# Designing a minibinder for the ubiquitin-like domain of UHRF2

The target is the ubiquitin-like domain of the human E3 ubiquitin-protein ligase UHRF2.

Target sequence: MWIQVRTIDGSKTCTIEDVSRKATIEELRERVWALFDVRPECQRLFYRGKQLENGYTLFDYDVGLNDIIQLLVRPDPD

Starting binder: SNNNNKAIKLALFDILEEFVIIWMKRQAGEEEEEDEEEVEEVARLLEEAKKTGDPRVLRRLRRVLRRNITRKHIILIIKVIKSLQ

The predicted pose of the binder on its target:
């Protein structure tokens, strides 16, 4: 399936293609890193008011085709 | 000053993350009435926090946002964080 990731302020939206509902949130973070140039530890991901946590899958959060995941970028302290 | 900006940026991000969660748990998009005086107060507090990093300013900012968090407030906080270098 494919999904969209969009920054909270709406400034950037990217499509993630060929993602399984069985994909882990860790795998999603790697895809987001490639597209947004934001390291996983600086990512806060949200779907329908829930924060997406490592150790779960997109299926666990009921994420489906054409859904939008919101991204909040933590400033890099370095 | 660069280290001070990093500390202020992170403190504002902690506030942002807390209130994004609250904002998203509301029935978003329905009854976001904008109070112009409140928006101006948030903007003044953000500018003061940017200049000083004063914990008392950050505490007041949290109090104001706790009463009513809107998308405009979230965008303002993000803008200020981006302006800190």

All structures and binding outcomes here are computed predictions, and none is an experimental measurement.

## The target's C-terminal stretch and the binder's periphery

What happens when the binder changes phenylalanine 13 to valine and isoleucine 81 to tyrosine? Phe13, in helix 1, lies against the target's Leu72, Val73, Arg74 and Pro75, while Ile81, in helix 4, grazes that same proline.

The pair scores far below the starting design, which remains the running best. The variant cannot be placed reliably on the target. Losing the broad aromatic ring is a plausible cause, but this step cannot separate that from the added bulk at position 81.

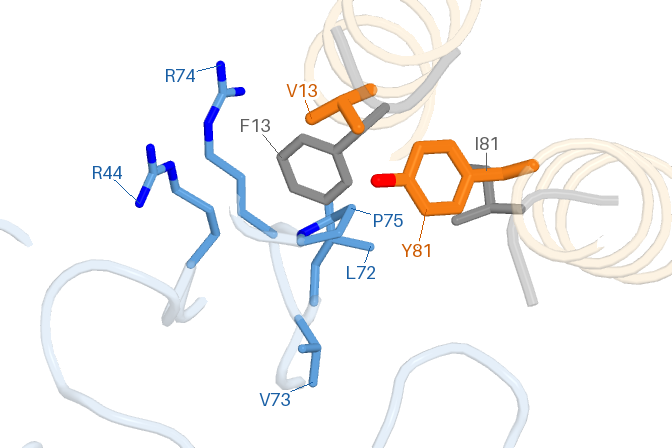
Phenylalanine 13 to valine and isoleucine 81 to tyrosine, with old side chains in gray, new ones in orange, and the target's Arg44 and Leu72 through Pro75 in blue. Throughout, dashed lines are the polar contacts of just the one model drawn; a bond that most other predictions lack is treated as absent in the text.

What comes of changing alanine 28 to glutamine? This helix 1 residue of the binder has no lasting contact with the target.

Predicted binding is about the same, and the change is dropped. Gln28 only brushes the target's Arg48, probably too lightly to matter.

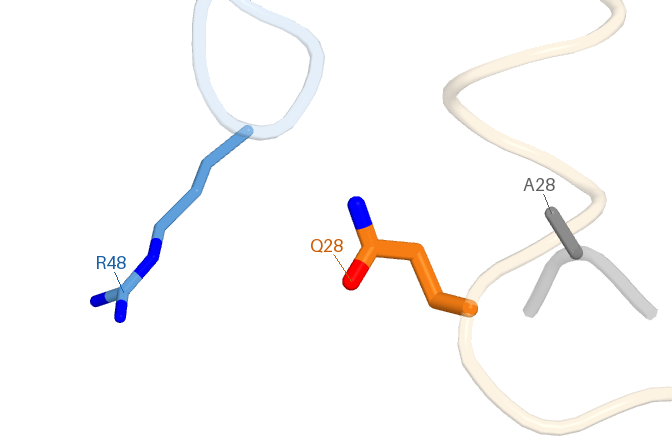
Alanine 28 to glutamine near the target's Arg48, with the old binder overlaid on the new pose.

Does it matter if the binder changes aspartate 54 to serine? Asp54 sits in a loop and has no regular partner on the target.

The variant scores level with the running best, so aspartate stays. Ser54 finds no partner either, which suggests that this charge lies outside the interface.

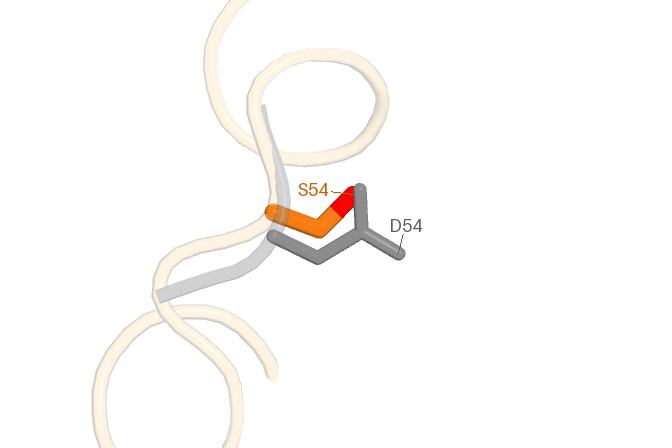
Aspartate 54 to serine, with no target residue near enough to draw.

How does the binder fare on changing lysine 6 to histidine? Lys6, early in helix 1, rests against the target's Pro77.

The change is predicted to weaken binding and is discarded. His6 still meets the target's Pro77 and adds a hydrogen bond to its backbone, so the contacts do not explain the loss. A flexible, positive lysine may better suit the target's acidic end, around Asp76 and Asp78.

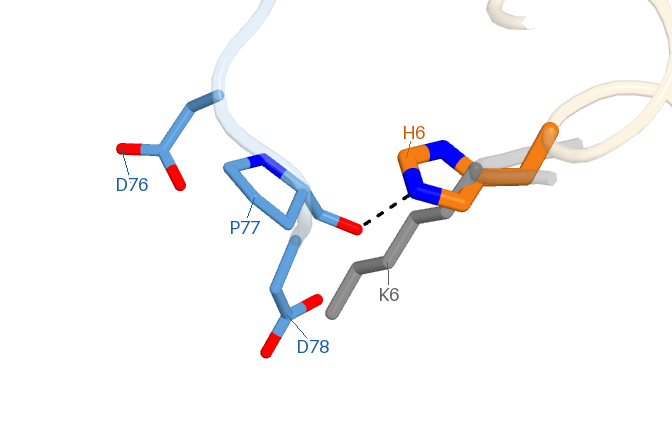
Lysine 6 to histidine beside the target's Asp76, Pro77 and Asp78.

## The target's Phe46 patch and Ile8 loop

What is the effect of changing isoleucine 21 to valine? In the binder's helix 1, Ile21 leans on the ring of the target's Phe46.

The modelled interaction holds steady, and isoleucine is retained. The shorter valine only skims the target's Phe46 and Gln51, while the binder's Lys6 gains a salt bridge to the target's Asp78. Close packing at position 21 seems not to be decisive.

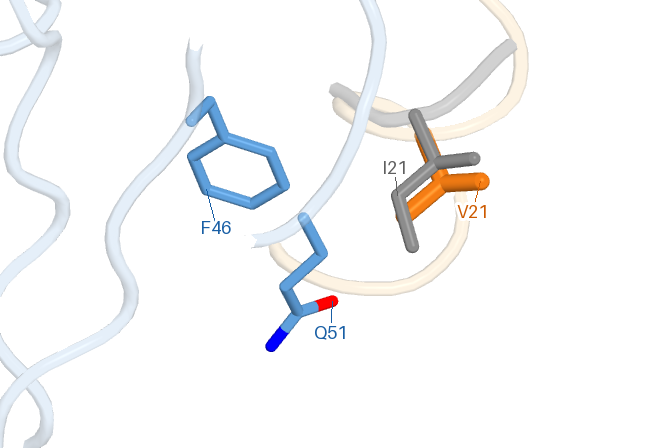
Isoleucine 21 to valine next to the target's Phe46 and Gln51.

What follows from changing lysine 82 to histidine? Lys82, in the binder's helix 4, forms a salt bridge with the target's Asp9.

This is an about equally good predicted binder, and it is not adopted. Histidine, usually neutral, keeps only a faint contact with the aspartate. The bridge may be worth little, as is common for charge pairs exposed to water.

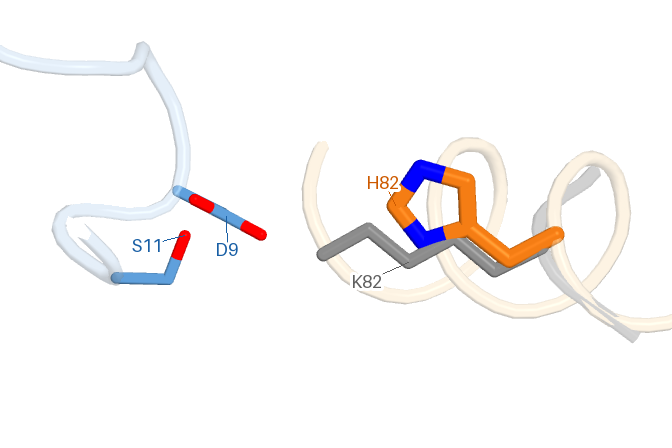
Lysine 82 to histidine by the target's Asp9 and Ser11.

What if the binder changes methionine 24 to serine? From helix 1, Met24 nestles against the target's Phe46 and Gln70.

The modelled interaction gets weaker, so methionine stays. Ser24 trades both contacts for a hydrogen bond to the backbone of the target's Gly49. The binder's Ile21 and Trp23 pick up contacts, while its Lys82 loses the salt bridge. A small polar group probably cannot replace methionine's nonpolar cover over the target's strands.

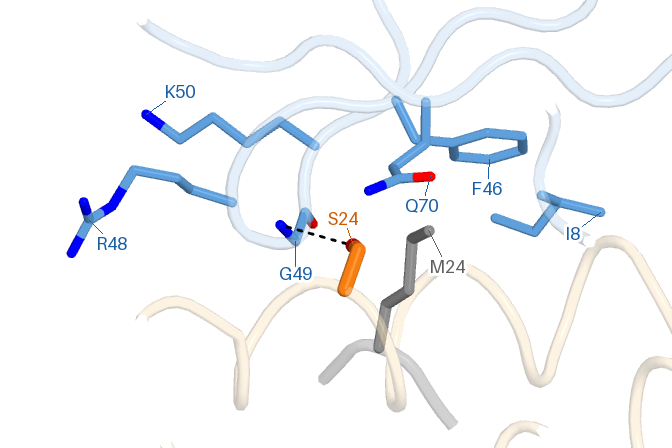
Methionine 24 to serine among target residues including Phe46, Gly49 and Gln70.

How does changing arginine 71 to tyrosine play out? The binder's Arg71, in helix 4, makes a hydrogen bond to the backbone of the target's Ile8.

The change is predicted to strengthen binding, and this design becomes the running best. Tyr71 also bonds to that backbone, so the contacts leave the gain unexplained. A stiffer, uncharged side chain may hold the bond at less cost in flexibility.

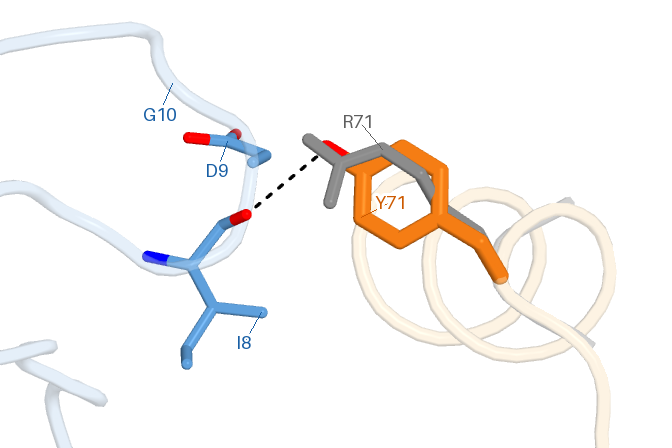
Arginine 71 to tyrosine at the target's Ile8, Asp9 and Gly10.

With Tyr71 in place, what does changing lysine 82 to tyrosine do? The binder's Lys82 is still paired with the target's Asp9.

The design scores about even with the running best and is set aside. Tyr82 just reaches the aspartate, and the binder's Lys6 swaps a backbone hydrogen bond at the target's Pro77 for a salt bridge to Asp78. As with histidine, the charge at position 82 appears dispensable.

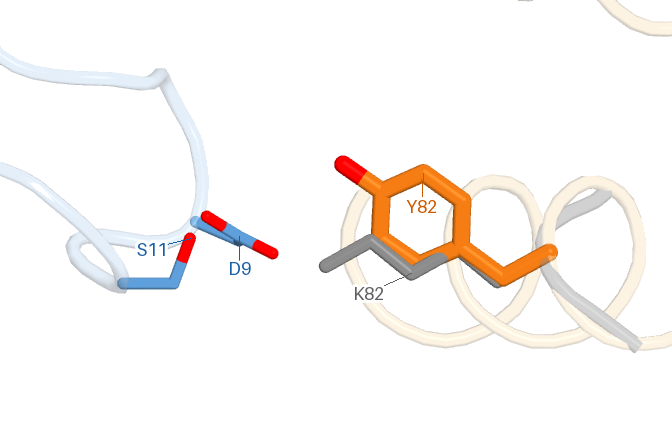
Lysine 82 to tyrosine by the target's Asp9 and Ser11.

## Along the binder's helices 1 and 4

What results from changing leucine 10 to glutamate together with tyrosine 71 to arginine? In the starting model, the binder's Leu10, in helix 1, sits against the target's Pro77. Its Tyr71 bonds to the backbone of the target's Ile8.

This is a poorer predicted binder, and neither change is kept. Glu10 forms a salt bridge with the target's Arg74 in place of the proline contact, and Arg71 retains the backbone bond. The binder's Ile78 also comes away from the target's Ile8 and Asp9. Lost nonpolar packing, the return to arginine or both could be responsible.

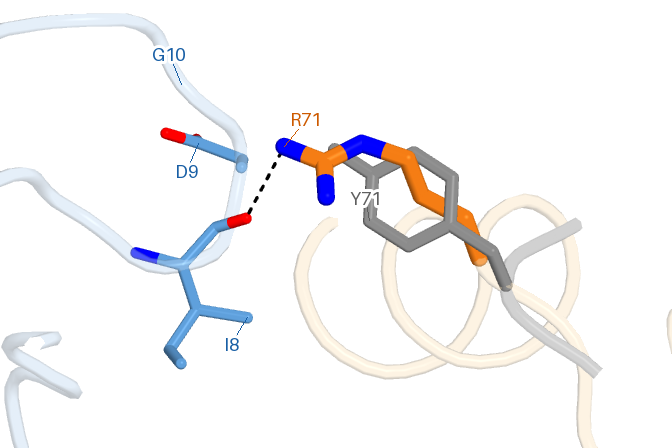
Tyrosine 71 to arginine at the target's Ile8, Asp9 and Gly10.

What about changing leucine 16 to alanine and glutamate 30 to glycine? The binder's Leu16, in helix 1, presses on the target's Leu72, while its loop residue Glu30 makes no consistent contact.

The modelled interaction gets stronger, and both changes enter the running best. Ala16 hardly reaches the target's Leu72, and Gly30 stays clear. The binder's Val20 now meets the target's Ile8, its Lys25 meets the target's Gly49, and its Tyr71 bonds to the backbone of the target's Asp9, though Met24 and Ile78 of the binder lose some packing. A smaller residue 16 may let the helix settle differently, but neither change is tested alone.

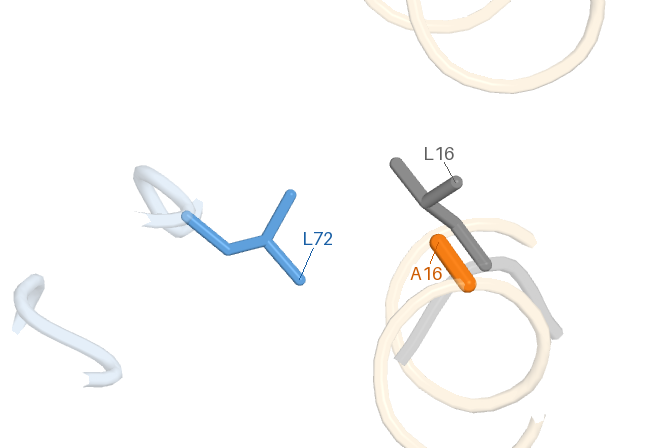
Leucine 16 to alanine opposite the target's Leu72.

How does the design respond to changing lysine 9 to alanine? The binder's Lys9, in helix 1, lies along the target's Pro75.

It scores above the running best and takes its place. Ala9 keeps the proline contact, the binder's Leu10 gains packing against the target's Pro75 and Pro77, and its Lys6 bonds to the backbone of the target's Asp78. The contacts just gained by the binder's Lys25 and Tyr71 disappear. Removing the lysine may help the target's tail lie against the helix.

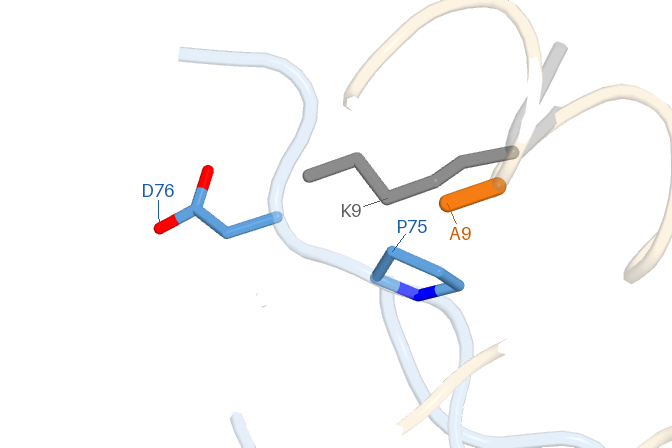
Lysine 9 to alanine beside the target's Pro75 and Asp76.

Where does changing leucine 10 to histidine lead? The binder's Leu10 now touches the target's Arg74, Pro75 and Pro77.

Predicted binding is essentially unchanged, and leucine stays. His10 gives up the arginine but keeps both prolines. Its flat ring can probably cover them about as well as leucine does.

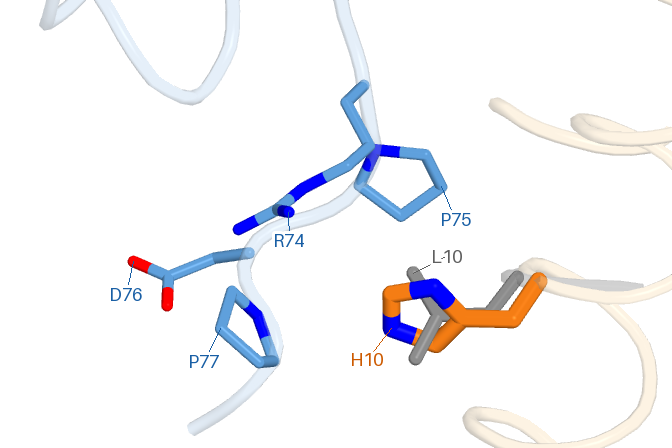
Leucine 10 to histidine along the target's Arg74 through Pro77.

What happens on changing isoleucine 21 to valine and tyrosine 71 to arginine in one step? These binder residues contact the target's Phe46 and the backbone of its Ile8, respectively.

The pair scores on a par with the running best and is not carried forward. Both new residues preserve those contacts. Valine is tolerated as before, but arginine now carries no evident cost, so tyrosine's advantage may depend on the surrounding sequence.

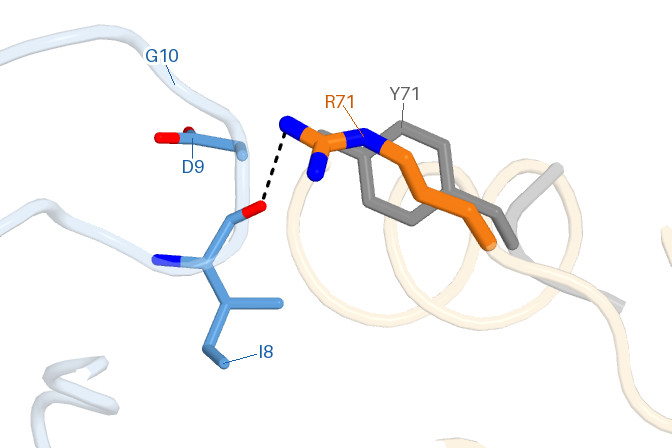
Tyrosine 71 to arginine near the target's Ile8, Asp9 and Gly10.

What comes of changing alanine 7 to lysine and alanine 28 to glutamine? Both alanines lie in the binder's helix 1, and neither steadily engages the target.

The modelled interaction is about as strong as before, and both alanines remain. Lys7 finds no partner, while Gln28 hydrogen-bonds to the backbone of the target's Arg48. A bond at the rim may do little more than replace one to water.

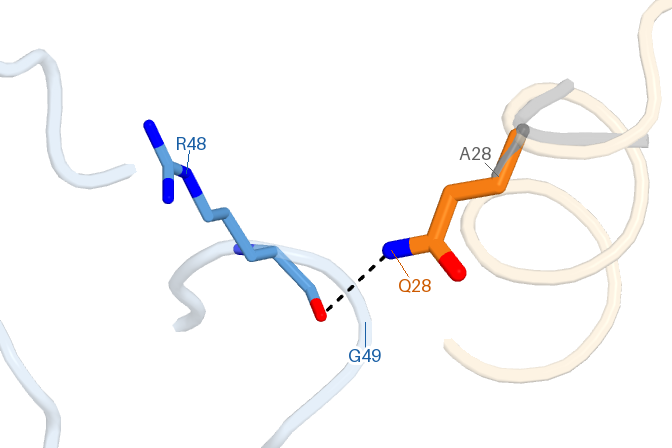
Alanine 28 to glutamine by the target's Arg48 and Gly49.

What does changing valine 20 to methionine do? The binder's Val20, in helix 1, fits against both Ile8 and Phe46 of the target.

It is predicted to weaken binding, so valine is kept. Met20 reaches the same residues, but the binder's Ile21 loses the target's Phe46, and its Met24 loses the target's Gln70. The longer side chain probably crowds a snug site and lifts its neighbours away.

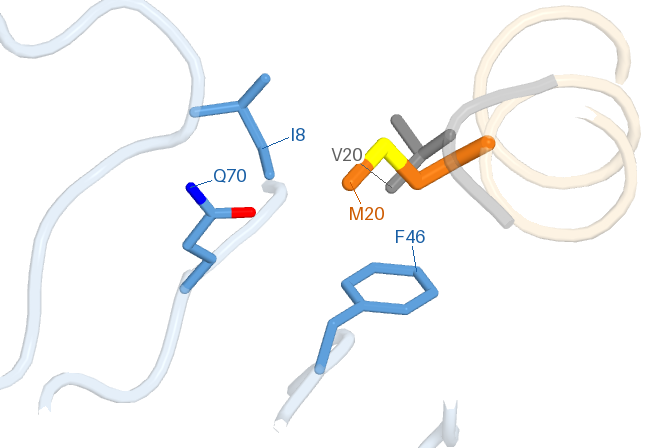
Valine 20 to methionine among the target's Ile8, Phe46 and Gln70.

## Around the target's Pro75

What is the effect of changing phenylalanine 13 to aspartate? In the running best, Phe13 spans the target's Arg44, Leu72, Val73, Arg74 and Pro75.

The result is a far poorer predicted binder, and it is rejected. Asp13 forms salt bridges with both arginines and still touches the target's Pro75, but no longer covers its Leu72 and Val73. The binder's Ala9 and Leu10 also lose packing. Matching the nearby charges apparently cannot make up for a large nonpolar ring, a reading that also fits the earlier valine variant.

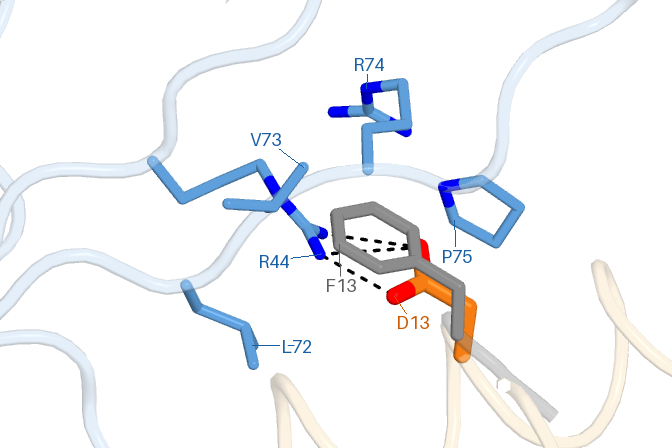
Phenylalanine 13 to aspartate facing the target's Arg44 and Leu72 through Pro75.

How does the binder fare on changing alanine 9 to methionine? Its Ala9 rests on the target's Pro75.

The variant scores about the same, and alanine stays. Met9 touches the target's Pro75 and Pro77, but the binder's Leu10 loses the target's Arg74 and Pro75, so gains and losses may cancel. Since a long side chain is tolerated, lysine's drawback here may be its charge more than its size.

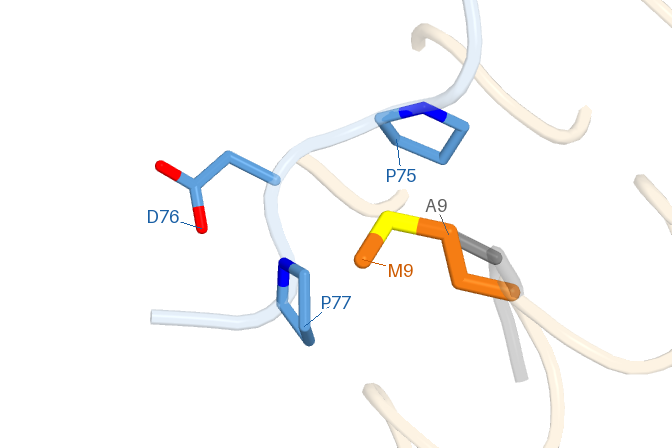
Alanine 9 to methionine beside the target's Pro75, Asp76 and Pro77.

## The whole interface

The overall best design changes arginine 71 to tyrosine, leucine 16 to alanine, glutamate 30 to glycine and lysine 9 to alanine. It is a far better predicted binder than the start, and its interface is modelled with confidence.

Final binder: SNNNNKAIALALFDIAEEFVIIWMKRQAGGEEEEDEEEVEEVARLLEEAKKTGDPRVLRRLRRVLRRNITYKHIILIIKVIKSLQ

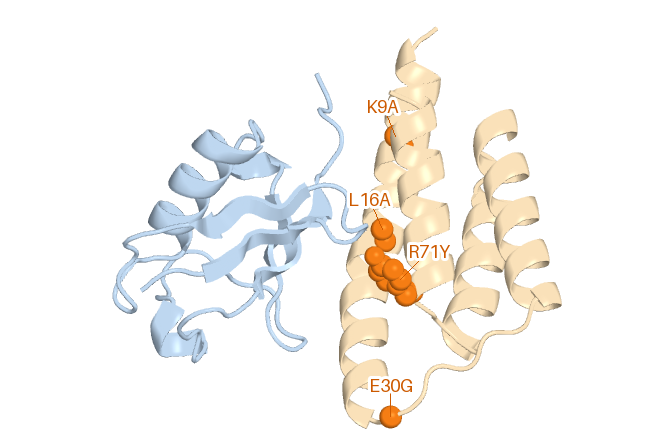
The final complex, with the target in pale blue, the binder in pale orange and side chains that differ from the start as orange spheres.

The predictions favor a largely nonpolar face on the binder's helix 1. It carries an aromatic ring at position 13 over the target's Leu72 through Pro75, a compact valine at 20 against the target's Ile8 and Phe46, and a long nonpolar side chain at 24. Position 21 accepts isoleucine or valine. Alanine at 16 is favored, though tested only alongside glycine at 30.

Facing the target's tail, the models prefer lysine to histidine at binder position 6, an uncharged residue at 9, and leucine or histidine at 10. On helix 4, position 71 bonds to the backbone of the target's Ile8, with tyrosine matching or beating arginine depending on context, while 82 need not be charged. The binder's Glu17 pairs with the target's Arg44, and its Ile75 and Ile78 lie against the target's Ile8 loop, but no step varies them.

The predictions argue against putting small polar residues at binder positions 13 or 24, even when they form new salt bridges or hydrogen bonds, and against lengthening the side chain at 20.